User: The target is the tail protein from Candidatus Aminicenantes bacterium ADurb.Bin147.

Target sequence: MGSIKDIITAIEVRLTALGFIISDEVFDFDSEPTSKIDNAYRIETRMIENTGQMFNLVNTVDEVTIYIAYKAGRNRRTVWKSALDDRETIEVDLINAAGISGLSSDPLLTMDQEASQTKELTNYIISRLVFAVDYVRDVSPS

Starting minibinder: QRRRRRLTAEEREWLRELIRENGLDRLLTEEEVEQLINFLASFNGPPKFKRRIRRFIREFRPTAEEIAAERRAAQ

The predicted pose of the binder on its target:
Amino acid sequence: MGSIKDIITAIEVRLTALGFIISDEVFDFDSEPTSKIDNAYRIETRMIENTGQMFNLVNTVDEVTIYIAYKAGRNRRTVWKSALDDRETIEVDLINAAGISGLSSDPLLTMDQEASQTKELTNYIISRLVFAVDYVRDVSPS
Amino acid sequence: QRRRRRLTAEEREWLRELIRENGLDRLLTEEEVEQLINFLASFNGPPKFKRRIRRFIREFRPTAEEIAAERRAAQ
Repeated sequence: MGSIKDIITAIEVRLTALGFIISDEVFDFDSEPTSKIDNAYRIETRMIENTGQMFNLVNTVDEVTIYIAYKAGRNRRTVWKSALDDRETIEVDLINAAGISGLSSDPLLTMDQEASQTKELTNYIISRLVFAVDYVRDVSPS
Repeated sequence: QRRRRRLTAEEREWLRELIRENGLDRLLTEEEVEQLINFLASFNGPPKFKRRIRRFIREFRPTAEEIAAERRAAQ
């Protein structure tokens, strides 16, 4: 195993269990969803660095970013507070999830608190949750 | 934000003992043991550090073919 794909899949299982719905639409702090979605998320990943290698095993850090869109209506303050609560709930859930830490790549998630922000736009409140994911890749030839 | 630090001499000796307890010093050269220690040191992060190392060492079972391939690549 040992792929970022398996880690992302396990994160999606946790987000679904917490009541969020995966979105096919790209949105971020600069671009609101154009469809009528709510409690919806999308995930981006990028590799940041390799921190060590032994034979074909590479200790790796990826940045995993979760964007969550909350439909904001007349109750913006309540939605804003819920979005802030969700950040902590998701952090605690993901860093303690056996379905993530038990993967063969041995992933360890750490939230980047400074990079994780919540922003109010015109029709949505959007959270950006940023995690550093340490894991072991097997880079053997297939 | 995560922090990386260099291991103390005591921590490095603990890693050597763990490697010996798992028989890896009989499979690997002295240089490969140092590589493994440095690789394990790259796990140096939040409070789960020792648990991750023990789990990895228990499961790290390179085959003779894998070892030979790495030694050819190092030439």

Advisor: All structures and binding outcomes discussed here are computed rather than measured.

User: What happens with E32->D and L36->F in the binder?

Advisor: Predicted binding is weaker, so the starting design remains the current lead. Its E32 rests against target F55, and its L36 against target M54. A shorter acid and a bulkier ring may fit this patch poorly, but the mutant has no reliable pose to check.

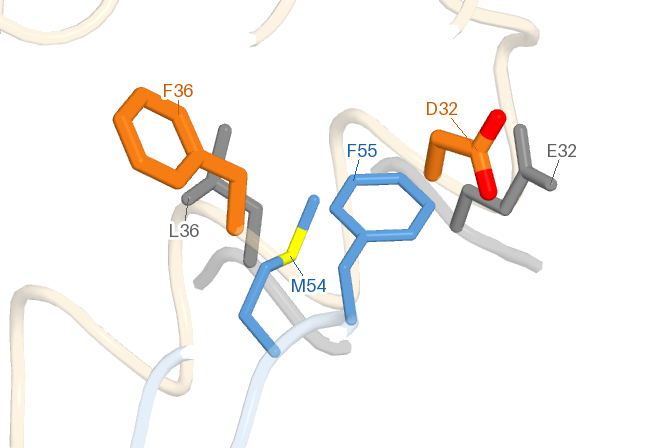
E32->D and L36->F beside target M54 and F55, with old side chains gray, new ones orange and target residues blue. The close-ups each come from a single predicted structure, whose polar contacts are dashed; the text follows the consensus of the predictions, so the two can differ.

User: What about E32->Q, S42->T and R55->E?

Advisor: Predicted binding is improved, and this mutant becomes the current lead. In helix 2, T42 keeps serine's hydrogen bonds to target N59 and packing on T51, and also reaches G52, plausibly through its extra methyl. Q32 only grazes target F55. In helix 3, E55 lies against target D106, giving up arginine's salt bridge and backbone hydrogen bonds, while binder R52 shifts toward target N59, D134 and Y135. No single swap can take the credit.

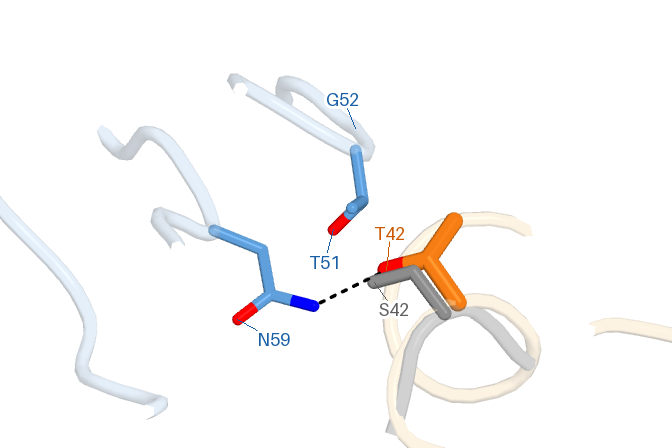
S42->T with target T51, G52 and N59.

User: How do L18->V, A41->G and T42->H fare?

Advisor: Predicted affinity is far lower than the current lead's. Of the replaced residues, only T42 steadily touches the target, and the mutant cannot be placed with confidence. Histidine may lose the bonds to target N59, while valine and glycine could loosen the binder's helices.

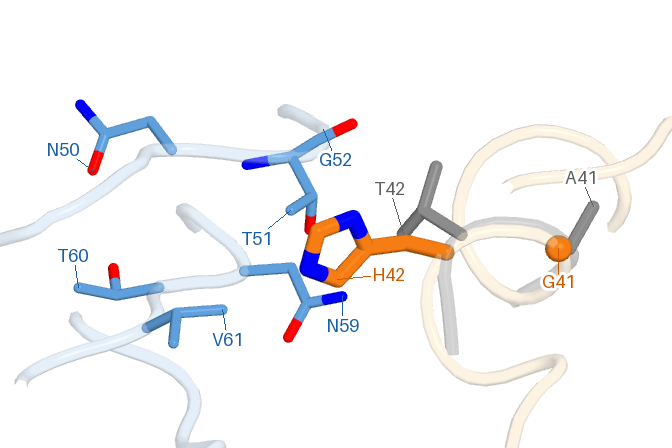
T42->H and A41->G, laid onto the earlier design's pose, near target T51, G52 and N59.

User: And L36->T, A41->G and N44->P?

Advisor: This mutant is expected to be a much weaker binder. In the current lead, L36 touches target M54, while A41 and loop residue N44 make no lasting contact. All three swaps alter backbone preferences, which might matter, but no dependable pose emerges to show it.

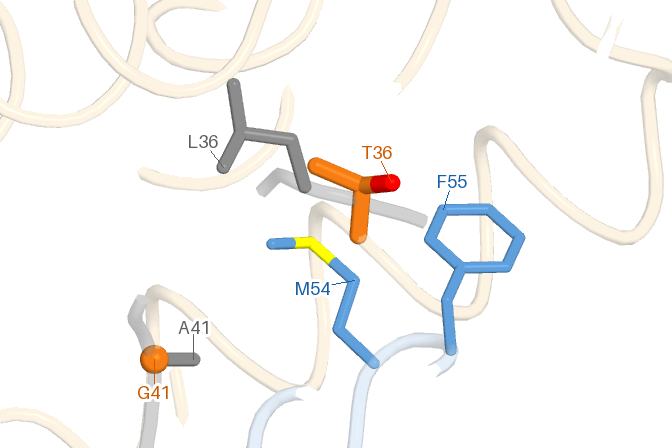
L36->T and A41->G with target M54 and F55.

User: What if T42->H and N44->P come with T63->I?

Advisor: Predicted binding is essentially unchanged, and the current lead stays. H42 still touches target T51 but loses threonine's hydrogen bonds to N59. The other two positions join the interface: P44 meets target L108 and D134, and I63, in helix 3, meets target L57. The new packing may offset the lost bonds.

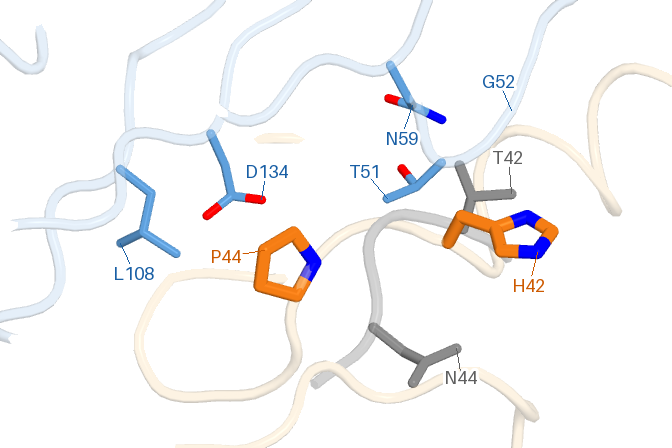
T42->H and N44->P with target T51, N59, L108 and D134.

User: What do F39->K, P47->E and R51->E do?

Advisor: The predicted effect is strongly negative, with no credible pose. In the current lead, F39 in helix 2 nestles among target G52, Q53, M54, L57, V58, N59 and V136, a largely nonpolar site ill suited to lysine's charge. P47 only brushes target L108, but R51 forms a salt bridge with target D106, which glutamate would likely repel.

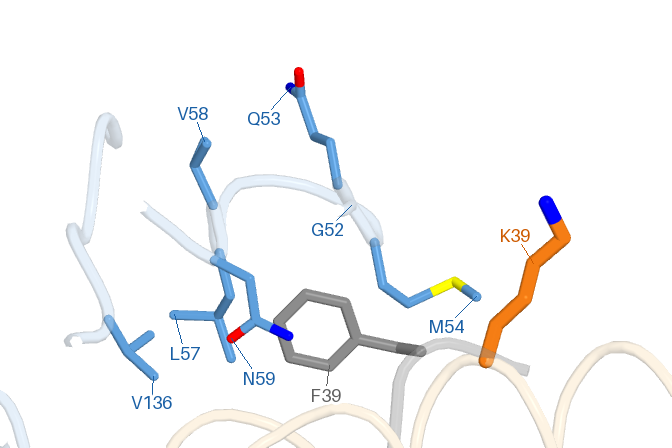
F39->K among target M54, L57, N59 and V136.

User: How about L36->T, A41->G and T63->I?

Advisor: Predicted binding is stronger, making this the current lead. T36 keeps leucine's contact with target M54, and G41 stays off the interface. I63 packs against target M1 and L57, where threonine had no steady contact. Binder N44 also gains a hydrogen bond to target D134, and binder K48 bonds to target D106 and P107. The same two helix 2 swaps fare badly alongside N44->P, which suggests that the nonpolar I63 helps here.

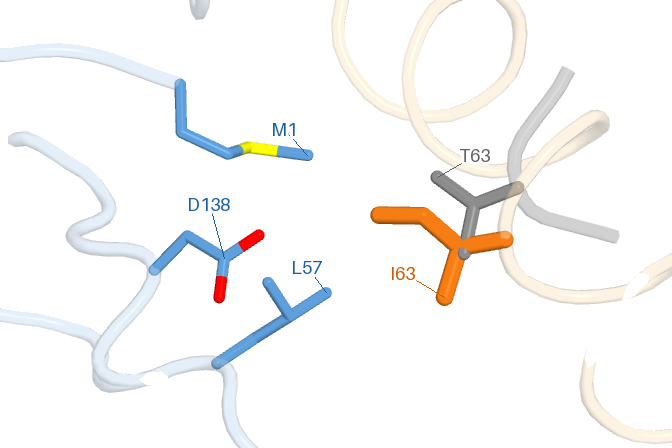
T63->I with target M1, L57 and D138.

User: What comes of R2->N with F39->L?

Advisor: Predicted binding is sharply reduced. R2, in the binder's opening loop, has a salt bridge to target D134 that neutral asparagine cannot make. Leucine is nonpolar but may fill less of the site around target M54, L57 and V136 than the ring of F39. The mutant has no trustworthy pose, and either swap could be responsible.

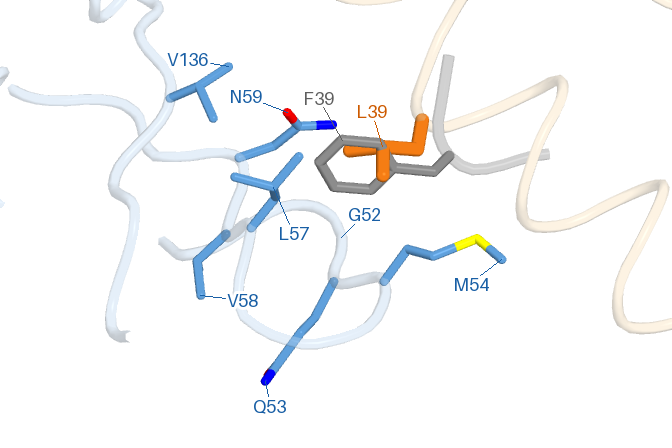
F39->L among target M54, L57, N59 and V136.

User: And K48->Q, R52->S and E59->M?

Advisor: A far weaker binder is expected, with no settled placement. All three original residues hold the target's S104 to L108 stretch: K48 pairs with target D106, R52 bonds to the backbone of D106, and E59 bonds to S105. Removing their charges and shortening residue 52 probably dismantles this polar network.

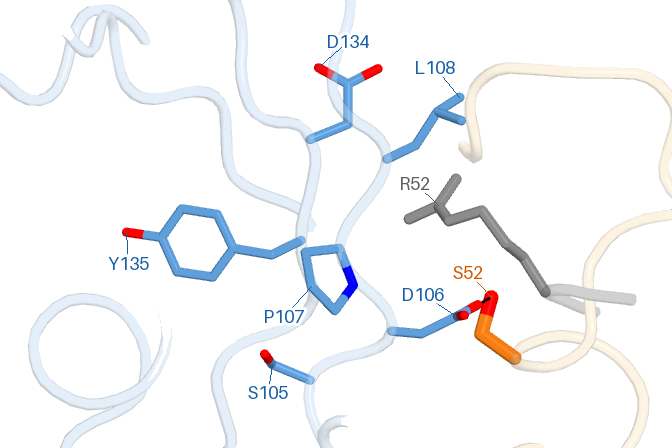
R52->S with target S105, D106, L108 and D134.

User: What about T36->L, K48->W and R51->K?

Advisor: Predicted affinity is lower. L36 still touches target M54, and K51 preserves the salt bridge to target D106. In the binder's loop, however, W48 finds no steady partner, whereas lysine bonded to target D106 and the backbone of P107. That loss is the likeliest cause, though it is not isolated.

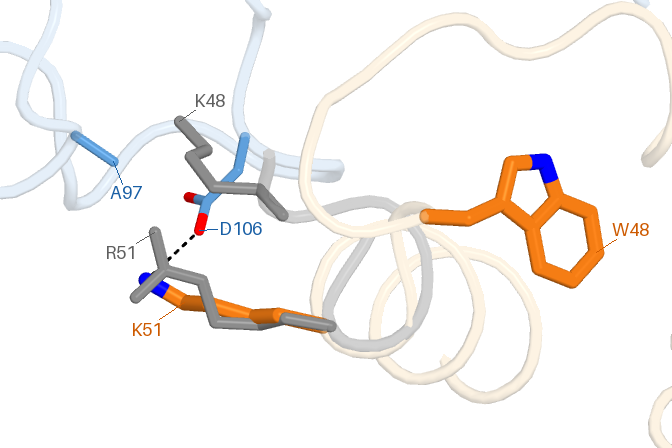
K48->W and R51->K near target A97 and D106, with the old binder laid onto the new pose.

User: How does R2->N do alongside E55->Q?

Advisor: Predicted binding is much weaker, and the mutant's position is uncertain. In the current lead, E55 leans on target D106, while R2 touches target V61 and A132 and pairs with D134. Both mutants carrying R2->N fare badly, hinting that the long, positive side chain matters, although each has another swap.

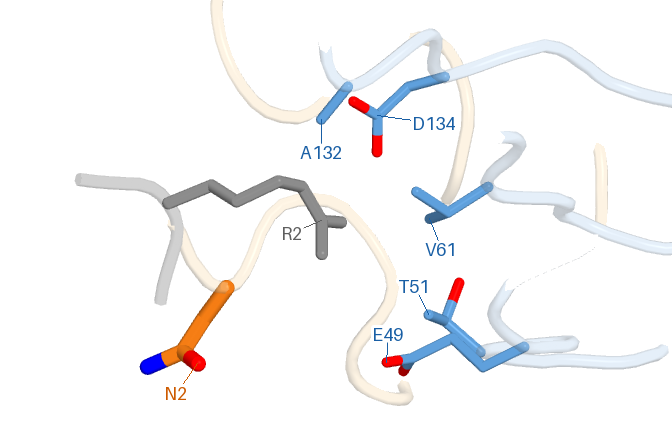
R2->N, laid onto the earlier design's pose, near target V61, A132 and D134.

User: What follows from R2->H, Q35->L and F39->N?

Advisor: Predicted binding is greatly reduced, and no reliable pose is available. Binder Q35 only skims target M54 and F55, so the other swaps are more suspect. Histidine is a poor substitute in the salt bridge to target D134, and small, polar asparagine is unlikely to reproduce the broad packing of F39.

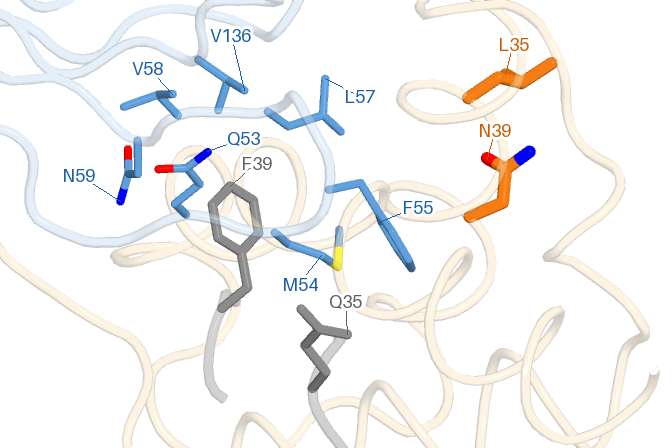
F39->N and Q35->L, laid onto the earlier design's pose, near target M54, F55, L57 and V136.

User: And N44->P with E55->N?

Advisor: Predicted affinity is higher, so both swaps enter the current lead. P44 trades a hydrogen bond to target D134 for packing against L108 and D134. N55 adds a hydrogen bond to target D106 and removes a negative charge beside that acid, plausibly easing repulsion. Binder K48 moves from target D106 and P107 to the backbone of I95. Since N44->P also appears in an unchanged mutant and a much poorer one, any benefit from it seems to depend on context.

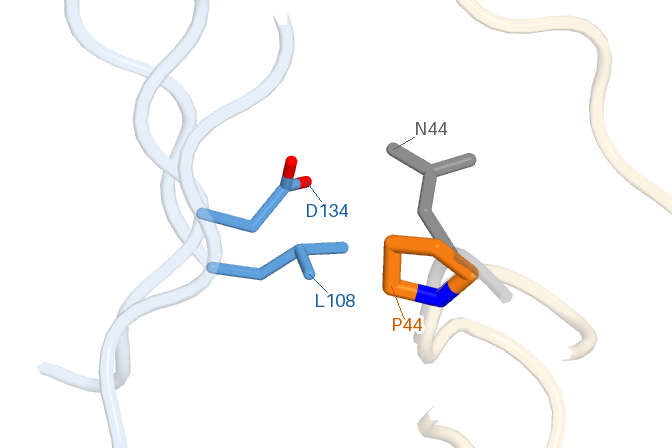
N44->P with target L108 and D134.

User: What is the effect of R4->L, F39->L and K48->R?

Advisor: The predicted effect is heavily negative, leaving no convincing pose. In the current lead, R4 hardly reaches target T51, and K48 contacts target I95 and L108. Losing the ring of F39 from its site by target M54, L57 and V136 is the main suspect, as every mutant replacing it fares similarly, though always with other swaps.

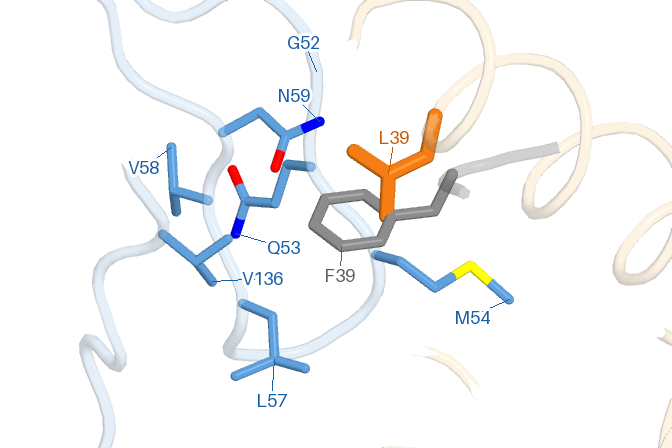
F39->L with target G52, M54, L57 and V136.

User: How about Q35->I and I67->M?

Advisor: This mutant is expected to be a weaker binder. I35 packs against target M54 and F55, which glutamine only grazed, and M67 keeps isoleucine's contact with F55. Binder R52 loses a hydrogen bond to the backbone of target S105, but the contacts do not clearly explain the decline.

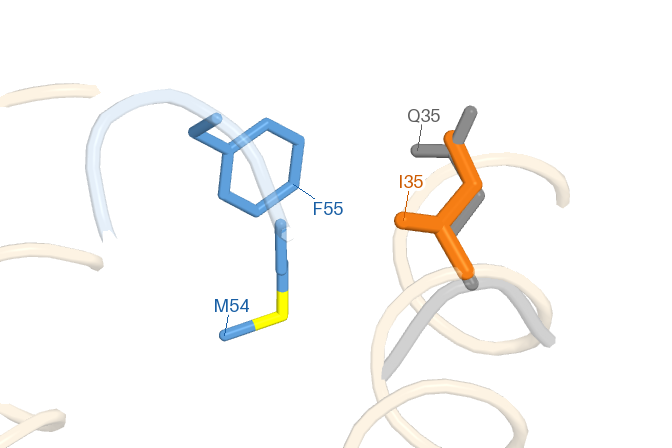
Q35->I beside target M54 and F55.

User: What do F60->M and I63->M give?

Advisor: Predicted binding is reduced. In helix 3, F60 spans target M54, F55 and L57, whereas M60 reaches only M54. M63 keeps the contact with target L57 and adds F55, but two flexible chains may cover this nonpolar patch less snugly than a ring and a branched chain.

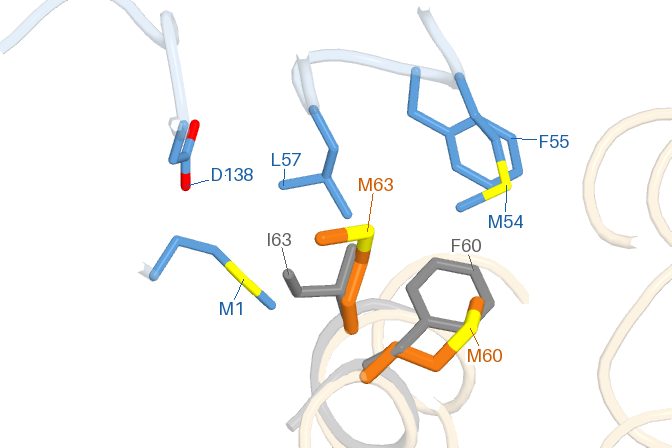
F60->M and I63->M with target M54, F55 and L57.

User: Which design comes out best overall?

Advisor: The current lead, which is expected to be a far stronger binder than the start. Its net swaps are E32->Q, L36->T, A41->G, S42->T, N44->P, R55->N and T63->I.

Final sequence: QRRRRRLTAEEREWLRELIRENGLDRLLTEEQVEQTINFLGTFPGPPKFKRRIRNFIREFRPIAEEIAAERRAAQ

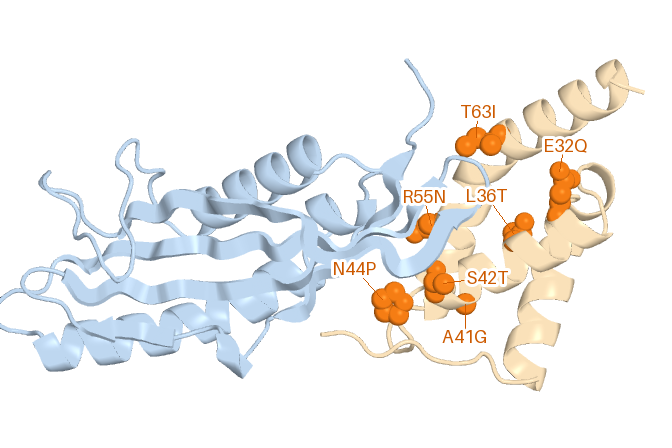
The whole final complex, with the target pale blue, the binder pale orange and side chains that differ from the start as orange spheres.

User: What does this target want from a binder?

Advisor: The predictions favor nonpolar cover for target M54, F55, L57 and V136, supplied by aromatic rings at binder positions 39, 43, 56 and 60 and isoleucines at 63 and 67. Beside that core, they favor threonine at 42 to hydrogen bond with target N59, and accommodate proline at 44 against target L108. Around it, they favor polar partners: binder R2 for target D134, R51 and a neutral N55 for target D106, and K48, R52 and E59 for the target's backbone.

They disfavor replacing the rings at 39 and 60, removing the positive charges at 2, 48 and 52, or putting an acid at 51. Because every mutant combines swaps, these preferences for individual positions remain inferences.